Engineer: How does an antibody grip a surface where acidic side chains are interspersed with basic and hydrophobic ones? The site lies on a DUF2993 domain-containing protein from Eubacteriales.

Target: MSILDYLIHGNLVIRQEIINKFLKNLIQENRLVQDIELTISRGLINLEATLCSSEAPTYKVNLVMSLSNFAFNRNSRFVELPLQGPVLISYQGLNIKARLEVVMDPDPVARAETPENLLRLMEYLMIEEDKITIDFNQIPGFNQLLQKKLGFLLNNLEISRLELGEGMLIVQPSIKFF

Starting antibody Fv: VH: QVQLQHSGGGLEQPGGSLRISCAASGFDVEWSVISWVRQAPGKGLQWVSTIRGIDGTTHYADSVRGRFTVSRDTSKNMVYLQMNSLRVEDTALYYCVKGRYFFAFWGQGTLVTVSS VL: DIQMTQSPATLSVSPGETVTLSCRASQSVGNRLAWYRHKAGQAPMILVSGASILQSGAPARFSGSGYGTEFTLTITSLQSEDFAVYYCLQSGVLPKTFGQGTKVEVK

Backbone model:
């Protein structure tokens, strides 16, 4: 399906399977994150990650989020995703509730002791008040993919509506000219 | 609604001590990162100190290290700045601010004046 | 410490004009940059975080851009409340440091 057809005439639907393919590529060289799976329902995103360490068994982390704010234009490409409950961690049959902001974002003074793959993640994620902000412009490969797909339209493309449907992301694009 | 209410402040002599306070509402200090930022007369903004609410870890600007102590009382939802061995250059409007990455929420400020 | 240099130091403009303020870092800070408006007698107000993320409550006439060492804040159609001092803050490298400020004043 051509993205240009939807830029002119209507809504773009991005199936969660497409988003999951991108996420799995994004973590491909990450030694901490073994797998990631995103499920979209009406108004909610469920994210499940399987983590491992060389010295510990694997564990699963589950997040449920909503969508509170976004922008997509030539200056800014971000989403804000408030958590809809605690982070659930499953480890060897135990289930633990945690707050993401305490776990994920170490004190900047202690950054030298932080694993490199977590530091890379923090370059495009900000976590505060149980809200995740993702800056898409900082995600590795994202701008190159957009430029390849959209070319000259990229700087004129905005998103006027972004919604979470059943199994899909619903996007209403618009084109802004001088 | 996030609010940061200052108390304390005032006039002190060089070498003296003063404590200023920040009362938080609309969020828990325990789960937050709180900083002090100051502005001397005619000058820009300067970061002074930071405290992590969860474990009490503190950080200080070099200009105040060893003289200032930041602390918190999570049961009262309060943050304090104890200022010892005050110098004339510590004269400033002191802000209590909330934010892990950026100073997103600011109190109204309290004036500390250090003069003979 | 990272030095943050703002330019111009003072900008004299009329209401309704569009202006661009600059902030330069002495070394890369990535996207860890925020912009603040500081009106006399009030606490600073955050306008932009992450170089380009407009904050809730900030007017839509503000926009930020940049990465690494070079950053700009653009204000379209200046309003009376926009005549103030503007600061950039980097939080990419400790200690967090502010620029010296740009004063925007009425012509």
């Amino acid at each position: 399906m051509s993205i240009l057809d939807y830029l002119i005439h209507g809504n773009l639907v991005i199936r969660q399977e497409i988003i999951n393919k991108f996420l799995k590529n994004l973590i491909q060289e990450n030694r901490l994150v073994q797998d990631i799976e995103l499920t979209i329902s009406r108004g909610l995103i469920n994210l499940e990650a399987t983590l491992c360490s060389s010295e510990a068994p694997t564990y699963k982390v589950n997040l449920v989020m909503s969508l509170s704010n976004f922008a997509f234009n030539r200056n800014s490409r971000f989403v804000e995703l408030p958590l809809q409950g605690p982070v659930l961690i499953s480890y060897q049959g135990l289930n633990i509730k945690a707050r993401l902001e305490v776990v994920m974002d170490p004190d900047p003074v202690a950054r030298a002791e932080t694993p490199e793959n977590l530091l890379r993640l923090m370059e495009y994620l900000m976590i505060e008040e149980d809200k995740i902000t993702i800056d898409f412009n900082q995600i590795p490969g994202f701008n190159q993919l957009l430029q390849k797909k959209l070319g000259f339209l990229l700087n004129n493309l905005e998103i006027s509506r972004l919604e979470l449907g059943e199994g899909m992301l619903i996007v209403q694009p618009s084109i802004k000219f001088f | 609604q996030v609010q940061l209410q200052h108390s304390g402040g005032g006039l002190e002599q060089p070498g003296g001590s003063l404590r200023i306070s920040c009362a938080a509402s609309g969020f828990d200090v325990e789960w937050s990162v709180i900083s002090w930022v100051r502005q001397a007369p005619g000058k820009g903004l300067q970061w002074v100190s930071t405290i992590r609410g969860i474990d009490g870890t503190t950080h200080y600007a070099d200009s105040v290290r060893g003289r200032f102590t930041v602390s918190r009382d999570t049961s009262k939802n309060m943050v304090y700045l104890q200022m010892n061995s005050l110098r004339v250059e510590d004269t400033a409007l002191y802000y209590c601010v909330k934010g892990r990455y950026f100073f997103a929420f600011w109190g109204q400020g309290t004036l500390v004046t250090v003069s003979s | 410490d990272i030095q943050m240099t703002q330019s111009p130091a003072t900008l004299s403009v009329s209401p309704g004009e569009t202006v661009t303020l600059s902030c330069r870092a002495s070394q890369s800070v990535g996207n860890r940059l925020a912009w603040y408006r500081h009106k006399a007698g009030q606490a600073p107000m955050i306008l932009v975080s992450g170089a380009s993320i407009l904050q809730s409550g900030a007017p839509a006439r503000f926009s930020g851009s940049g990465y690494g060492t070079e950053f700009t804040l653009t204000i379209t159609s200046l309003q009376s409340e926009d005549f103030a001092v503007y600061y950039c803050l980097q939080s990419g490298v400790l200690p967090k440091t502010f620029g010296q400020g740009t004063k925007v004043e009425v012509k």

Analyst: It has to cover nonpolar patches while leaving charged groups with either water or a partner. Every structure and binding effect here is computed rather than measured. Numbering is sequential along each chain, and each step is compared with the baseline, the best design so far.

Engineer: What comes of heavy-chain W31Y + light-chain S52F?

Analyst: It ranks worse. Heavy-chain W31 originally rests against target R99, and the backbone of light-chain S52 hydrogen-bonds to target S76. The variant has no reliable pose, so the cause stays open.

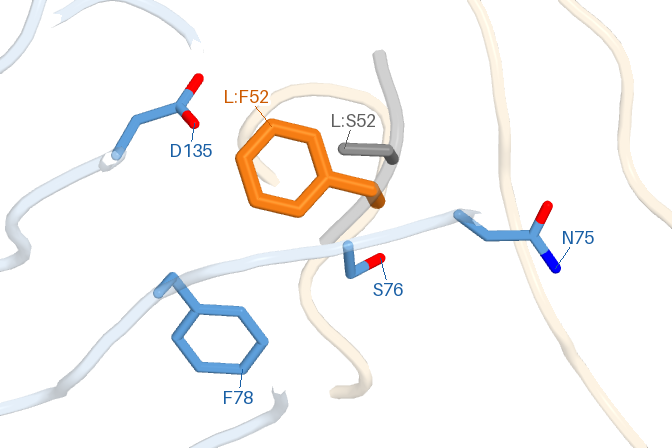
Light-chain S52F near target S76, F78 and D135, with the old side chain gray, the new one orange and target residues blue. Throughout, dashed lines are the polar contacts of just the one model drawn; only those that persist from model to model count as bonds in the text.

Engineer: And heavy-chain S32V + G99K + Y101W + light-chain G50P?

Analyst: Computed binding goes down sharply. In the baseline, heavy-chain Y101 lies against target D105, M126 and I127, hydrogen-bonding to the I127 backbone. A larger ring or the loss of two glycines could disturb that fit, but the new geometry is uncertain.

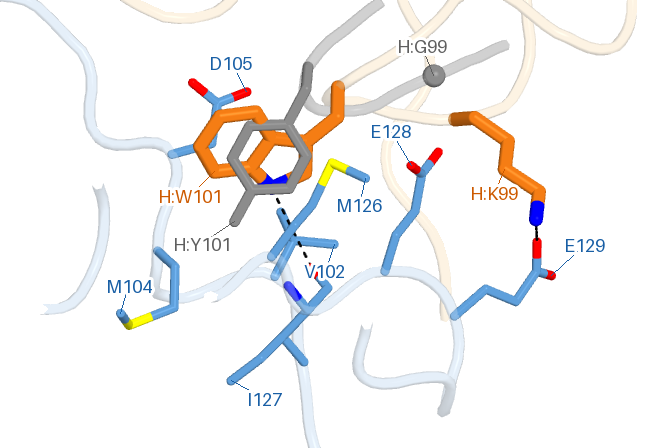
Heavy-chain Y101W + G99K near target D105, M126, I127 and E128.

Engineer: What about heavy-chain S32Y + R52Y + light-chain I53T + L94T?

Analyst: The predicted effect is strongly negative. Of these positions, only light-chain I53 has a substantial starting contact, with target F78. Threonine offers that ring less hydrocarbon, though with four swaps and no dependable structure, that is only a possible cause.

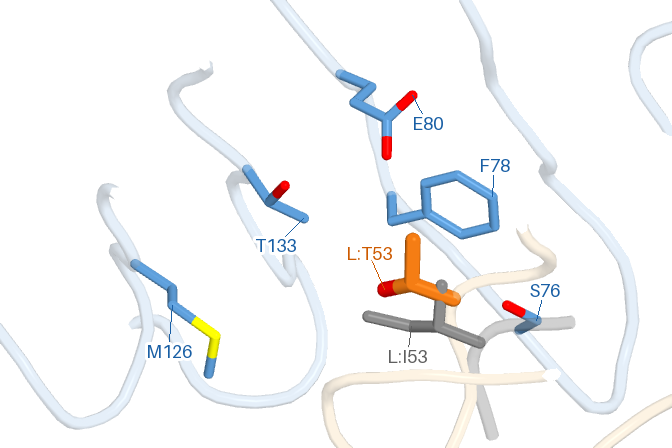
Light-chain I53T near target F78, M126 and T133.

Engineer: How does heavy-chain S32E + G99P fare?

Analyst: It ranks far worse. The original residues just brush target E129 and E128, respectively. Glutamate might be repelled there and proline might distort the loop, but no trustworthy pose shows either.

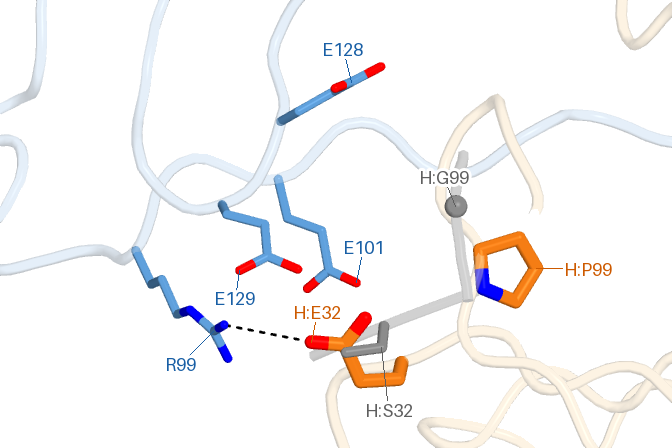
Heavy-chain S32E + G99P near target R99, E128 and E129.

Engineer: And heavy-chain W31I + light-chain S52Y?

Analyst: The pair is predicted to be tolerated, ranking about level, so the baseline stays. Isoleucine keeps the contact with target R99. Tyrosine lies against target S76, D135 and N137, hydrogen-bonding to the latter two and the R77 backbone. These contacts don't explain the lack of gain.

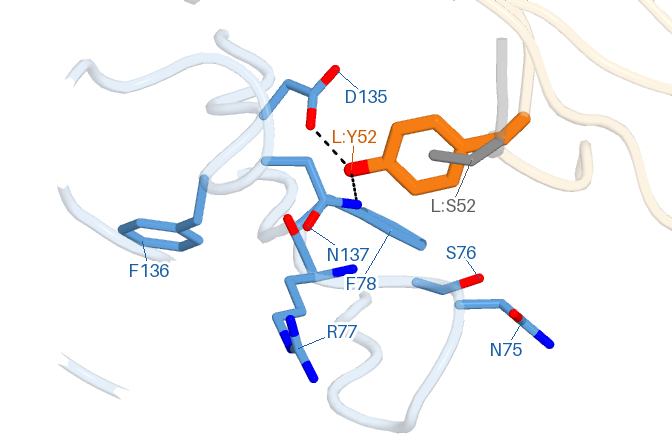
Light-chain S52Y near target S76, R77, D135 and N137.

Engineer: What does heavy-chain H59W + G99K + R100F + light-chain L94D do?

Analyst: It is expected to reduce affinity greatly. The backbone of heavy-chain R100 hydrogen-bonds to target E128 in the baseline. Phenylalanine may suit those acidic surroundings poorly, but the variant cannot be placed reliably and no swap is isolated.

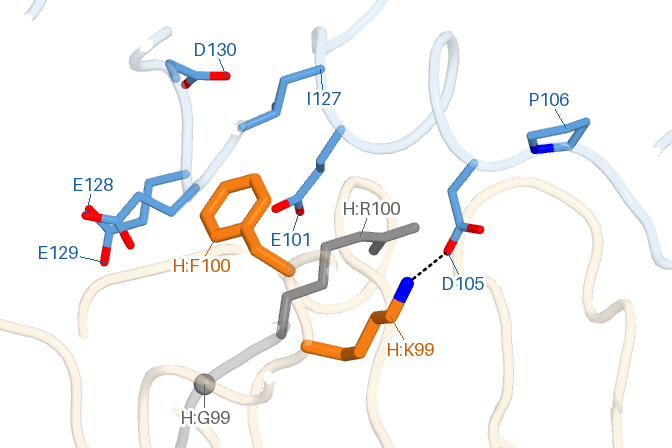
Heavy-chain R100F + G99K near target E101, D105 and E128.

Engineer: And heavy-chain E30S + light-chain R32K + Q55E + G92K?

Analyst: That step is predicted to be severely damaging. Among these residues, only light-chain R32 has steady contacts, hydrogen-bonding to the target M122 backbone while sitting near the like-charged target R111. Without a credible new pose, the loss is unexplained.

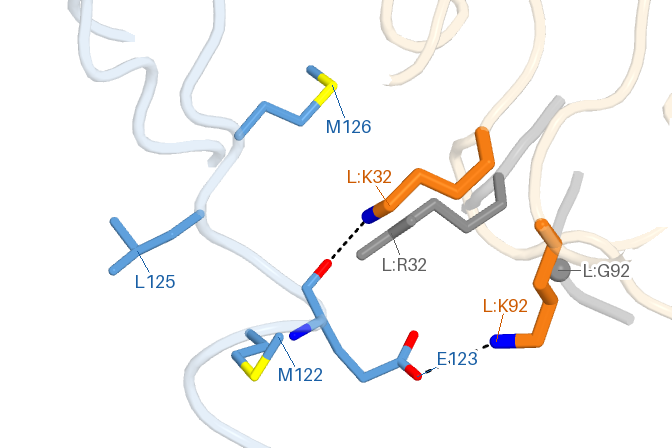
Light-chain R32K + G92K near target M122, E123 and M126.

Engineer: What about heavy-chain W31Y + light-chain I53M?

Analyst: Computed binding goes up greatly, making this the new baseline. Tyrosine touches target V102 as well as R99. Methionine keeps target F78 and reaches M126 and T133, perhaps because a flexible, unbranched chain follows this strand surface better. Elsewhere, heavy-chain R52 gains a salt bridge to target D105, while heavy-chain R100 meets target P106 and hydrogen-bonds to the I127 backbone. Neither swap earns the credit alone.

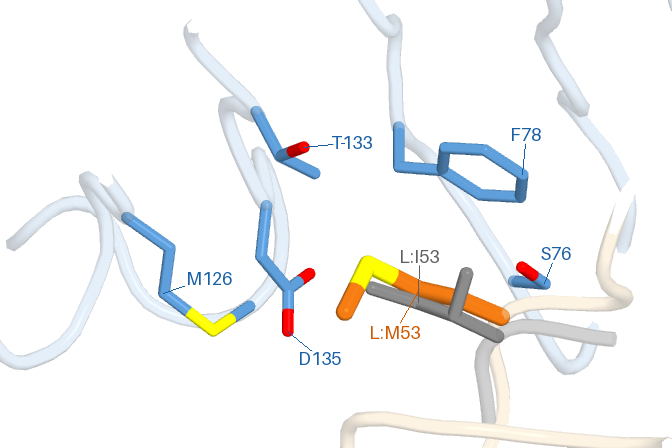
Light-chain I53M near target F78, M126 and T133.

Engineer: From there, heavy-chain Y31W + R52H + R100N + F102I?

Analyst: The predicted effect is negative. Heavy-chain position 52 trades salt bridges with target D105 and D107 for a hydrogen bond to D105. The asparagine also bonds to D105, and the isoleucine meets target M126 and E128. But the pose shifts, and heavy-chain Y101 loses target I127. Removing two positive charges beside an acidic loop may outweigh the gains.

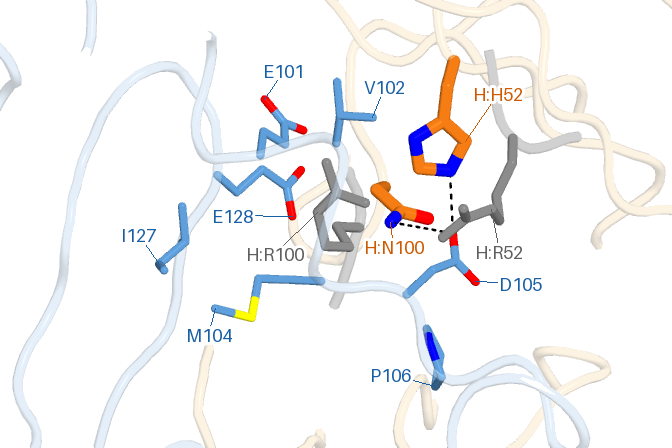
Heavy-chain R100N + R52H near target D105, P106 and E128.

Engineer: And heavy-chain S32R + F102K + light-chain N31S + S52H?

Analyst: This is expected to enhance affinity, and all four swaps join the baseline. In a shifted pose, heavy-chain R32, K102 and R100 form salt bridges with target D130, E80 and E101, respectively. Light-chain H52 nestles against target S76, F78, D135 and N137, hydrogen-bonding to S76 and D135, while light-chain position 31 gives up its D135 bond.

There are costs: the new arginine and lysine approach positively charged target R99 and K131, and heavy-chain R52 loses its D105 bridge. Better charge pairing and packing plausibly prevail, but the gain belongs to the set.

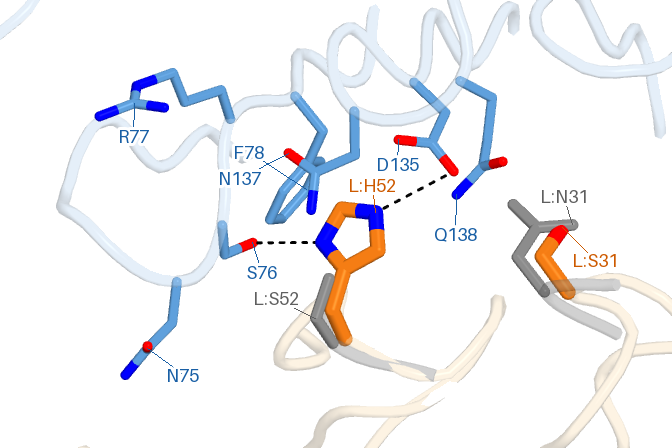
Light-chain S52H + N31S near target S76, F78, D135, N137 and Q138.

Engineer: How about heavy-chain R32Y + Y101M + K102N + light-chain M53Y?

Analyst: It ranks far worse. It removes the charges paired with target D130 and E80, and puts a rigid ring where methionine meets target F78, T133 and D135. Either might hurt, though the resulting arrangement is uncertain.

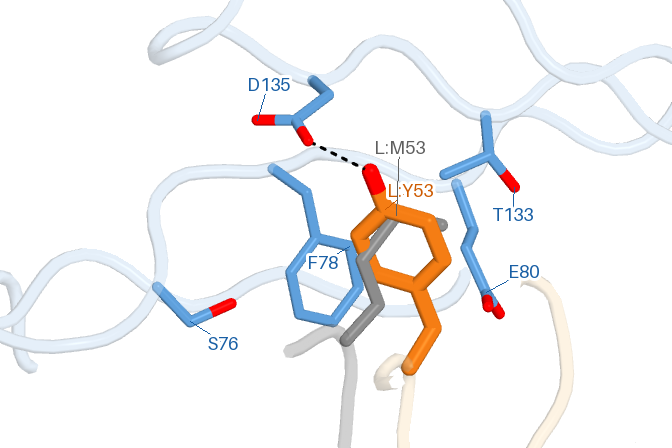
Light-chain M53Y near target F78, T133 and D135.

Engineer: And heavy-chain G99H + Y101F + light-chain R32W + M53N?

Analyst: Computed binding drops steeply. Histidine adds bulk beside target E128 and E129, tryptophan may forfeit the bond to target M122, and asparagine offers target F78 a polar partner. With no reliable pose, these remain guesses.

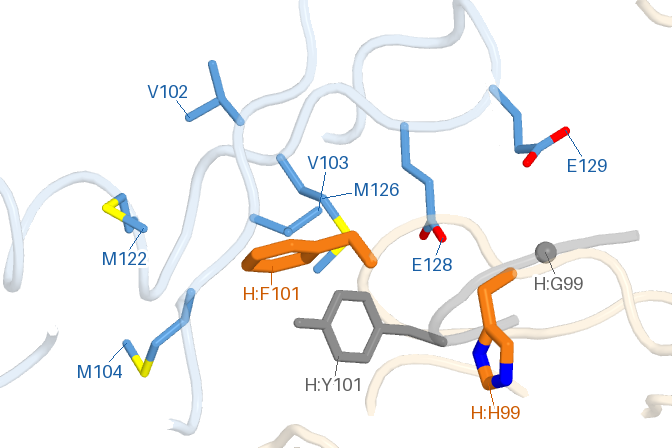
Heavy-chain Y101F + G99H, laid onto the baseline pose, near target V103, M126, E128 and E129.

Engineer: What follows from heavy-chain Y31D + light-chain R32K + H52S + K96F?

Analyst: It is expected to reduce affinity. Aspartate gains a salt bridge to target R99, lysine keeps the bond to target M122, and phenylalanine reaches target P106. However, serine loses histidine's contacts with target F78 and D135, and light-chain L54 loses its backbone bond to target N69. Those losses may dominate.

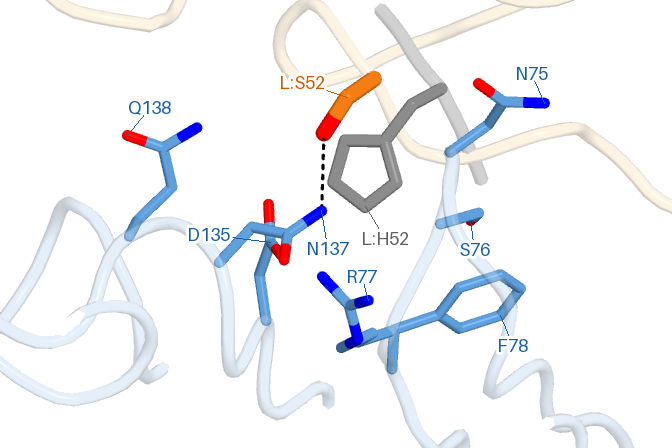
Light-chain H52S near target S76, F78, D135 and N137.

Engineer: And heavy-chain G56D + K102Y?

Analyst: The predicted effect is neutral, so the baseline holds. Aspartate makes no steady contact, and tyrosine only grazes target M126, giving up the E80 bridge. Meanwhile heavy-chain R52 regains target D105 and heavy-chain Y101 bonds to the target I127 backbone, which may compensate.

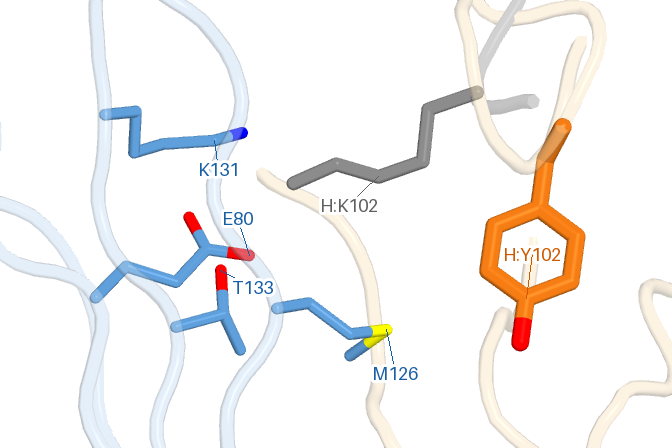
Heavy-chain K102Y near target E80, M126 and K131.

Engineer: What about heavy-chain R32K + light-chain H52K?

Analyst: It is predicted to be highly damaging. Lysine keeps the charge that arginine presents to target D130 but lacks its branched hydrogen-bonding tip, and it cannot mimic histidine's ring against target F78. Shape may matter at either position, although no dependable pose settles which.

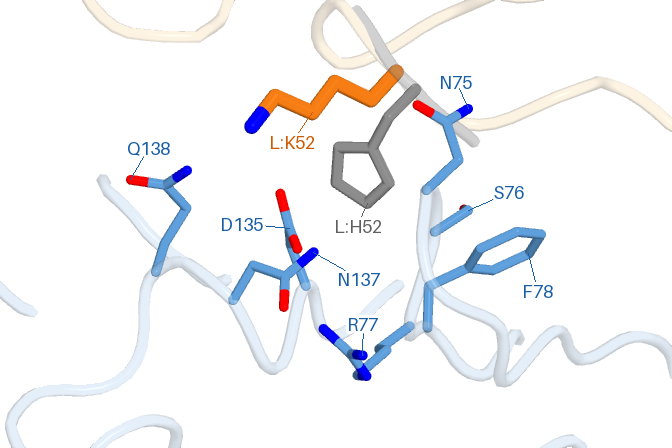
Light-chain H52K near target S76, F78, D135 and N137.

Engineer: Which design comes out best overall?

Analyst: The one carrying heavy-chain W31Y + S32R + F102K + light-chain N31S + S52H + I53M. It ranks far better than the start, and its interface is predicted with confidence.

Final design: VH: QVQLQHSGGGLEQPGGSLRISCAASGFDVEYRVISWVRQAPGKGLQWVSTIRGIDGTTHYADSVRGRFTVSRDTSKNMVYLQMNSLRVEDTALYYCVKGRYKFAFWGQGTLVTVSS VL: DIQMTQSPATLSVSPGETVTLSCRASQSVGSRLAWYRHKAGQAPMILVSGAHMLQSGAPARFSGSGYGTEFTLTITSLQSEDFAVYYCLQSGVLPKTFGQGTKVEVK

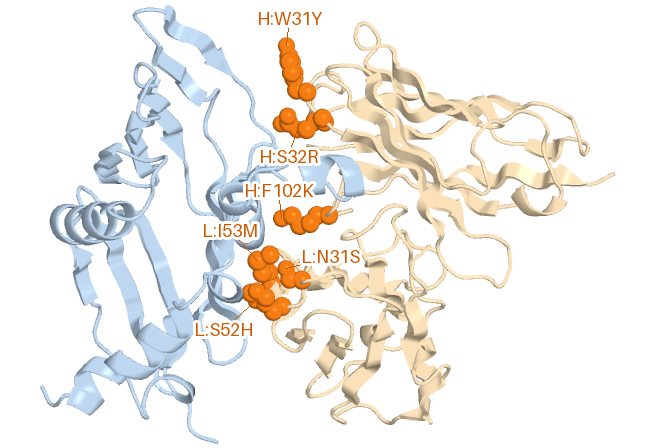
The final complex, with the target pale blue, the binder pale orange and the side chains changed from the start as orange spheres.

Engineer: So what does this target want from a binder?

Analyst: The predictions favor positive side chains facing its acidic loops, with heavy-chain R32, K98 and R100 opposite target D130, E129 and E101. Heavy-chain K102 pairs with target E80 but appears replaceable. The backbones of heavy-chain R100 and Y101 hold target E128, and heavy-chain Y31 rests on target R99.

Around target F78 and D135, they favor a hydrogen-bonding ring at light-chain 52 beside a flexible hydrophobic side chain at light-chain 53. Light-chain R32 donates a hydrogen bond to the target M122 backbone.

They disfavor combinations that replace heavy-chain G99 or Y101, put a short polar residue or tyrosine at light-chain 53, or use lysine for both heavy-chain R32 and light-chain H52. Every step combines swaps, so each positional preference remains an inference.